Side chains at the interface of a minibinder and an ASCH domain

The target was an ASCH domain-containing protein from Alphaproteobacteria: MKHLIEVYPFAYHKILGGQRKIDLRLYLKRFHNIRVGDTIEYVNAETKSCLLREVKGIALFQDFKTLIDMLPPEMIGYHDREEIRLRVERQYSKEEQQKYGVCALFIAEPETAKVVKMNFLERSA

The starting design was a minibinder of 93 residues: EEDEESDEEEEERAKKILKRLEKLLDEAKPLIDILEKAAKDDEVYQAFIEFAKKIQKQLQEAIRKFKETKDIEELEEAISLIKEGYIKFPVDN

Here is the predicted structure of the unmutated complex.
């Protein structure tokens, strides 16, 4: 239920500082087991400092183009969508996006049962 | 080879996709409504809900266009998007 993601220092600090609440990345095979409610341990690739976030939602798409159009840029940590598009296109090739797909991880600080537990989204089993 | 056989196969495929899209919309609507009420003050959940609503609108639009044009490509594009842009709710097992 805990997943490790190593990130560059810039991304680490945007998540730590609360500017990035939606984490955009390639949907690599090791992420296919991530479920809503799981914990992500973000590790700073340089300092090895860690922080924890809880997954509140997951969106899976073929590429970032459509996904970015549907997201508020300020929750990704940028002023507008064009800035996000330029940065993801520089970081992730179209070939990589087609190969792996992409995801948006909606993340928040780990809060216990005080925030709504989405048990009603669990189909009656 | 007759166009009637191709048309009948296409019509049957369209019915299957349409039924699947309508089922997904029917299942998603009450979940979105519940989330919206229960997570009203949670900024991250609200952003996720708004995103889910945008997907729902895209599926509804594809269905509407198919009913107007009978172009099965509208349904096929919508179902393909869902397979790649699937939203994981907390209850996916």
């Amino acid at each position: 239920m805990k997943h490790l993601i190593e990130v560059y220092p810039f991304a680490y600090h945007k998540i730590l500082g609360g500017q990035r609440k939606i984490d955009l990345r390639l949907y690599l095979k090791r992420f296919h087991n991530i479920r809503v409610g799981d914990t992500i341990e973000y590790v700073n690739a340089e300092t090895k400092s860690c922080l924890l976030r809880e997954v509140k939602g997951i969106a899976l798409f073929q590429d970032f183009k459509t996904l970015i159009d549907m997201l508020p840029p300020e929750m990704i940590g940028y002023h507008d969508r064009e800035e996000i598009r330029l940065r993801v296109e520089r970081q992730y090739s179209k070939e990589e996006q087609q190969k792996y797909g992409v995801c948006a991880l909606f993340i928040a600080e780990p809060e216990t049962a005080k925030v709504v537990k989405m048990n009603f989204l669990e189909r009656s089993a | 080879e007759e166009d009637e056989e191709s048309d009948e196969e296409e019509e049957e495929r369209a019915k299957k996709i349409l039924k699947r899209l309508e089922k997904l919309l029917d299942e998603a609507k009450p979940l979105i409504d519940i989330l919206e009420k229960a997570a009203k003050d949670d900024e991250v959940y609200q952003a996720f809900i708004e995103f889910a609503k945008k997907i729902q609108k895209q599926l509804q639009e594809a269905i509407r266009k198919f009913k107007e044009t009978k172009d099965i490509e509208e349904l096929e594009e919508a179902i393909s998007l869902i397979k790649e842009g699937y939203i994981k709710f907390p209850v996916d097992n």

The site centred on a target strand running from K56 to F61, with a hydrophobic surface beside it formed by L67, M70, L71, M75 and F106. The binder's second helix lay across this surface, presenting V44, A47, F48, F51 and I55, while its E43 formed a salt bridge with target K21. A loop near the binder's C-terminus followed the strand, making backbone hydrogen bonds to target I58, L60 and F61.

All structures and binding changes described here were computed, not measured. Each trial introduced mutations into the reference, meaning the best design up to that point, and was compared with it.

Trial 1 tested A52F, and the predicted direction of binding was downward. Binder A52, in the second helix, had made no consistent contact with the target, and with phenylalanine there the complex could not be modelled reliably. The large ring may have disturbed the binder's own packing, but the contacts offered no explanation.

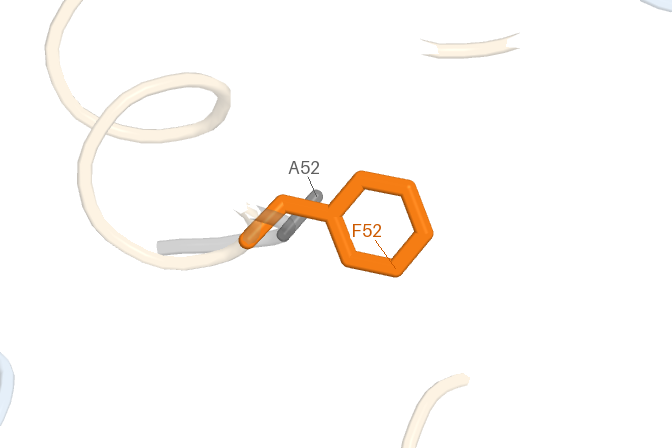
A52F, with the old side chain gray and the new one orange; target residues, blue in these close-ups, are too distant to appear here. Here and below, any dashes link polar atoms that lie close in one sampled model; the text counts only contacts that most of the models share.

With P90E, in trial 2, the binder was predicted to grip the target worse. The loop proline had rested against target V36 and M118, whereas the variant found no dependable binding position. Glutamate probably suited these nonpolar neighbours poorly, and it also removed proline's restraint on the backbone.

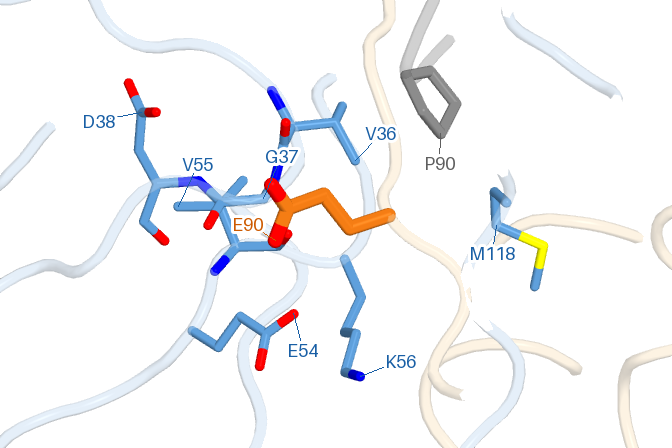
P90E, with the variant laid onto the earlier design's pose, near target V36, E54, K56 and M118.

In trial 3, L81F was expected to improve binding. Leucine in this binder loop had packed against target F61. Phenylalanine kept that contact and added a backbone hydrogen bond to target Q62 as the binder shifted on the site. Binder F48 now reached target I58, K83 reached G101, and K88 bonded to the backbone of H32, although E84 lost its packing against Q62. A broader aromatic face against F61 plausibly helped seat the loop. L81F was carried into the new reference.

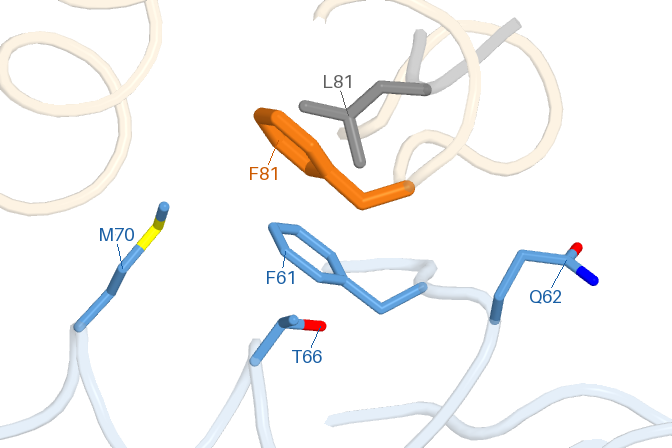
L81F beside target F61, Q62, T66 and M70.

When introduced in trial 4, F48H impaired predicted binding. F48, in the second helix, had covered target G57, I58 and F106. Histidine still touched G57 and F106, but replaced the packing on I58 with a hydrogen bond to its backbone. Because glycine has no side chain, it leaves a flat patch on which a ring can lie, and the smaller, more polar histidine probably filled this less well.

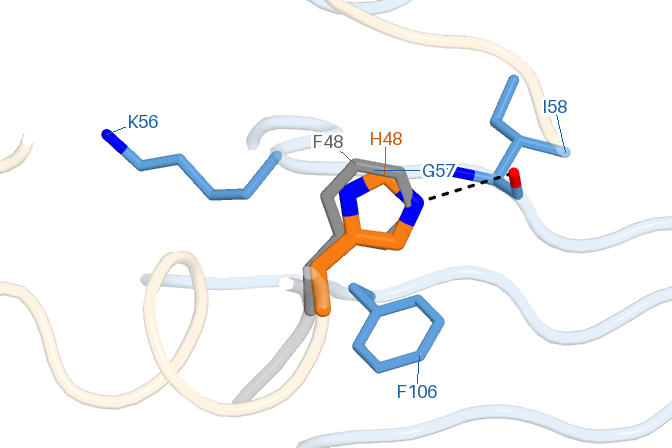
F48H beside target K56, G57, I58 and F106.

For A47V, in trial 5, the computed trend in binding was upward. Alanine at this second-helix position had touched target M75 and F106; valine touched M75 and P72. Binder Q58 also gained contact with target M70, and K83 with Y27, while the contacts of V44 with A108, F48 with I58 and K88 with H32 disappeared. The added methyl groups likely filled nonpolar space near P72. The reference now carried A47V and L81F.

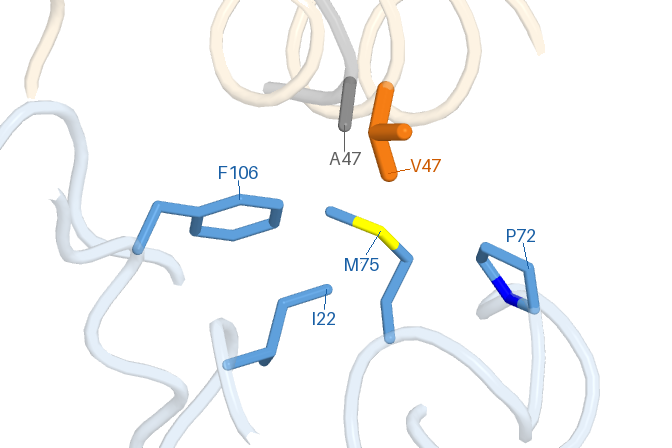
A47V beside target I22, P72, M75 and F106.

With V44L, in trial 6, the modelled grip on the target stayed about the same. Valine, near the start of the second helix, had packed against target K21, K56 and F106. Leucine kept these partners and added I107, while binder K83 lost target Y27. The position seemed to accept either aliphatic side chain, and the reference retained valine.

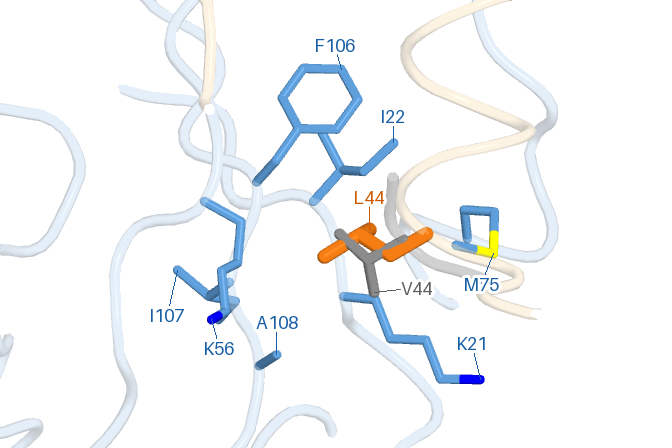
V44L beside target K21, K56, F106 and I107.

In trial 7, F48A/K54L was expected to weaken binding greatly. In the reference, F48 covered target G57 and F106, while K54, further along the helix, lay against target M70 and hydrogen-bonded to its backbone, close to the like-charged target R81. No reliable complex emerged for the variant. Loss of the ring was a plausible cause, given F48H, but the two mutations were not separated.

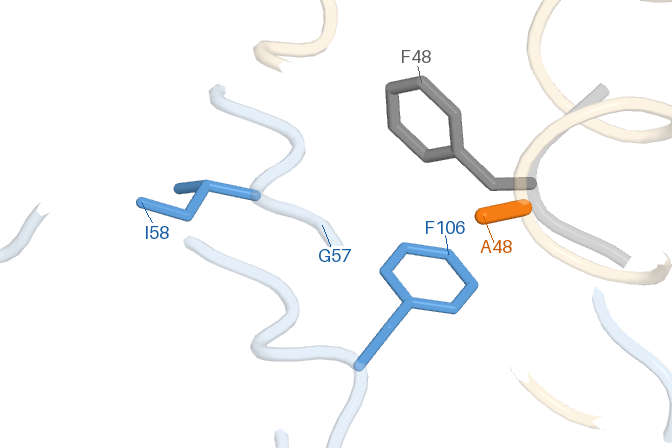
F48A beside target G57, I58 and F106.

When introduced in trial 8, S80V severely impaired predicted binding. This binder loop serine had only grazed target Q62, yet with valine the binder could not be placed with confidence. So light a contact did not explain the loss. A branched side chain may have altered the local backbone next to F81.

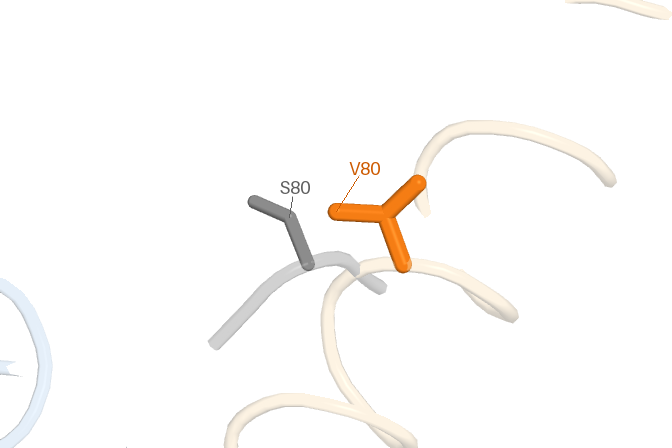
S80V, with no target residue near enough to be drawn.

For F51M/K54Q, in trial 9, the predicted direction was steeply downward. Binder F51 had sat amid target A59, F61, L67, M70, L71 and F106. Methionine retained A59, M70 and F106 but no longer reached the others. Q54 lost the lysine's hydrogen bond and only brushed M70. Binder V47 gained target F106, while K83 lost Y27 and K88 lost a backbone bond to I34. A flexible methionine probably filled the hollow less completely than a ring, although K54Q may have contributed.

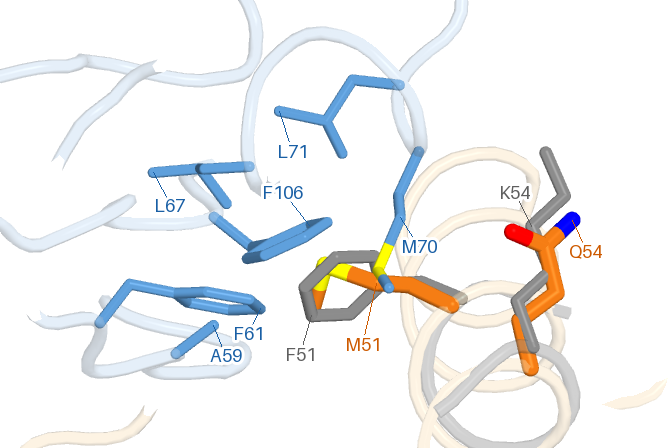
F51M/K54Q beside target A59, F61, L67, M70, L71 and F106.

With E84I/K88D, in trial 10, the binder was predicted to hold the target less well. Loop position 84 had only marginal contact with target L60, before and after. Binder K88 had hydrogen-bonded to target Y27 and the backbone of I34, despite lying near the positive R35. Aspartate lost those bonds, kept the contacts with I58, and bonded to the backbone of V36 as the pose shifted. Removing the like charge was evidently not enough in this pair, perhaps because lysine's reach mattered more.

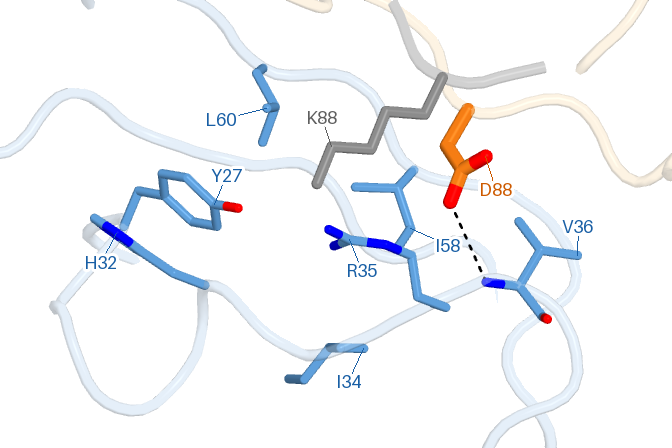
K88D beside target Y27, I34, R35, V36 and I58.

In trial 11, K88R/P90R was expected to weaken binding sharply. The reference had K88 bonded to target Y27, I34 and I58, and P90 against V36; the variant had no trustworthy pose. Two bulky positive groups near target R35 may have been unfavorable, and proline was again replaced by a charged residue. Neither mutation could be assigned the loss alone.

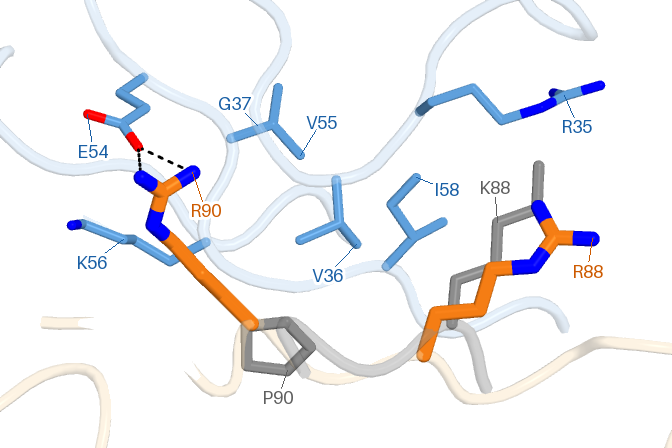
K88R/P90R near target R35, V36, K56 and I58.

When introduced in trial 12, E84R greatly reduced predicted binding. The loop glutamate had scarcely met target L60, whereas arginine formed a hydrogen bond to the backbone of target Q98. Binder V44 regained target A108, but K83 lost Y27 and K88 lost I34. The new bond thus came with losses along the loop. Like E84I, the mutation also removed a negative charge, which may have been useful here.

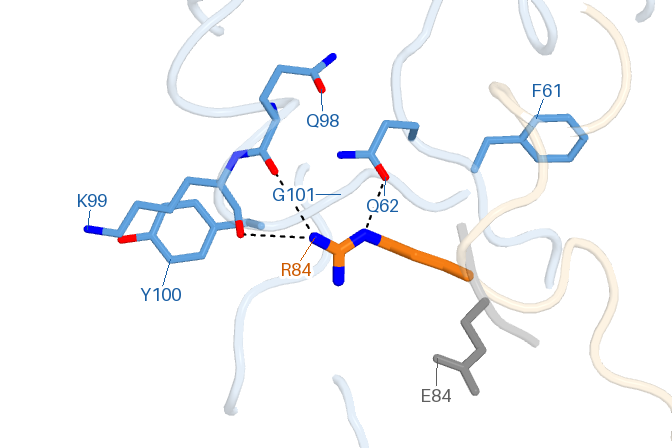
E84R beside target F61, Q62, Q98 and K99.

For F48V/Y86F, in trial 13, computed binding moved downward. V48 still touched target F106 but no longer covered G57. In the loop, F86 preserved the tyrosine's backbone bond to target L60. Binder V47 gained F106, while K83 lost Y27 and K88 lost its bonds to Y27 and I34. The result fitted a preference for phenylalanine at position 48, though an effect of Y86F could not be excluded.

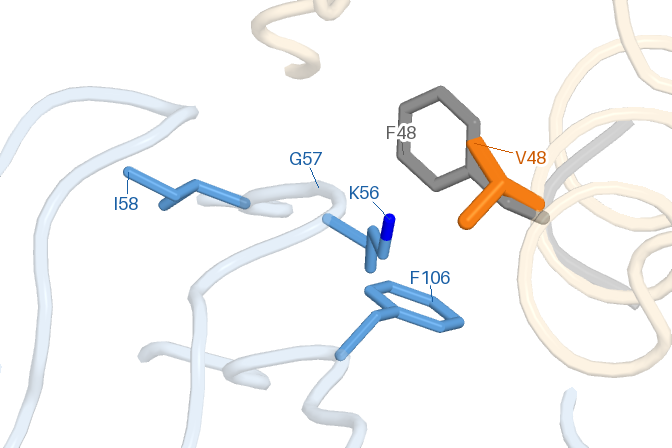
F48V beside target K56, G57, I58 and F106.

With K83Q, in trial 14, the predicted grip was weaker. This loop lysine had packed against target Y27, L60 and F61. Glutamine kept L60 and F61 but missed Y27, and binder K88 lost its bond to I34. Lysine's longer chain or its charge may have helped position the loop.

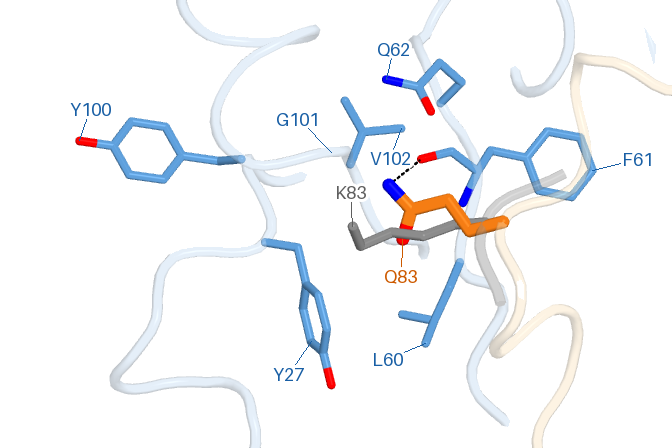
K83Q beside target Y27, L60, F61 and Q62.

In trial 15, S80K was expected to weaken binding substantially. Lysine, like serine, hardly contacted target Q62. Binder Q58 lost target M70 and K83 lost Y27, while K54 no longer lay near target R81. These changes did not clearly account for so large an effect. Together with S80V, the result suggested that the loop's shape depended on a small residue here.

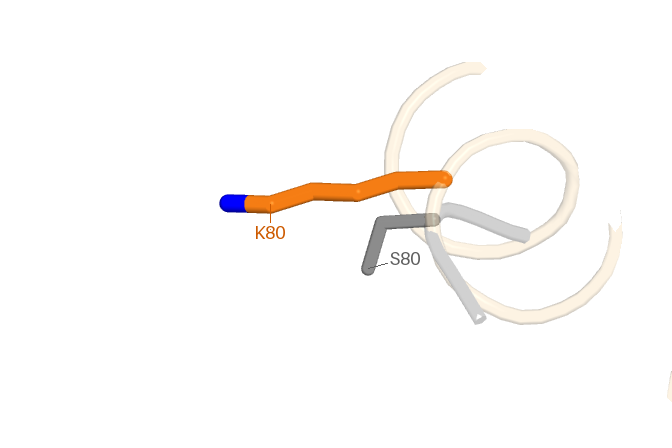
S80K, with the old binder laid onto the new pose and no target residue within drawing distance.

When introduced in trial 16, L31F/K54N improved predicted binding. L31, in the binder's first helix, had no regular target contact, and phenylalanine only skimmed target V36. N54 gave up the lysine's contacts with target M70, but also removed the positive charge near target R81. Binder V44 regained target A108, F48 regained I58 and K88 regained H32, while Q58 lost M70 and K83 lost Y27 and F61. Relief of repulsion or altered helix packing may have helped. Neither mutation was isolated, and K54L and K54Q had removed the same charge in pairs that fared much worse. Both mutations entered the reference.

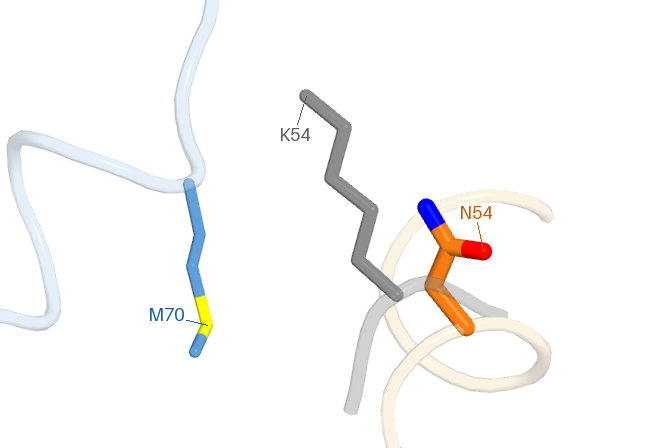
K54N beside target M70.

The best design combined L31F, A47V, K54N and L81F. It had a confidently modelled interface and was predicted to bind far better than the start.

Its sequence was: EEDEESDEEEEERAKKILKRLEKLLDEAKPFIDILEKAAKDDEVYQVFIEFAKNIQKQLQEAIRKFKETKDIEELEEAISFIKEGYIKFPVDN

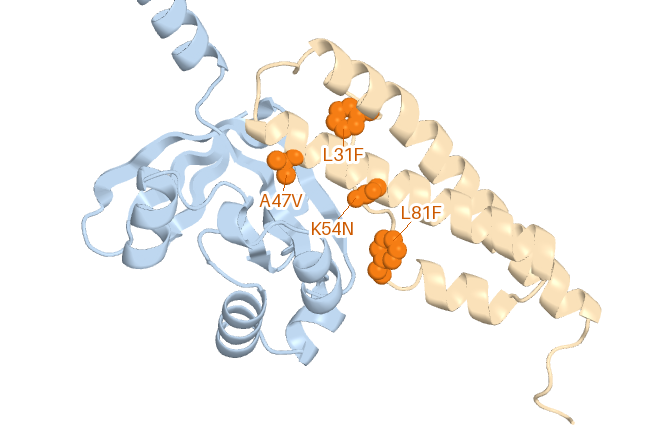
The final complex, with the target pale blue, the binder pale orange and side chains that differ from the start shown as orange spheres.

For this target, the predictions favored a hydrophobic helix face paired with a loop hydrogen-bonded along the strand. On the binder's helix, they favored phenylalanine at 48 over target G57 and F106, phenylalanine at 51 among F61, L67, M70 and L71, valine at 47 against P72 and M75, and valine or leucine at 44. At the edge, binder D42 and E43 formed salt bridges with target K56, K114 and K21, although their contribution was not tested. F31 and N54 were supported only as a pair.

In the binder's loop, the predictions favored phenylalanine at 81 against target F61, with backbone bonds to I58, L60 and Q62, and retention of S80, K83, E84, K88 and P90. They disfavored bulk at 52 or 80, arginine at 84, charge at 90, and replacement of the rings at 48 and 51, though the evidence for 51 and 88 came only from paired mutations. An added hydrogen bond did not by itself mean better predicted binding, and residues with almost no target contact could still matter greatly.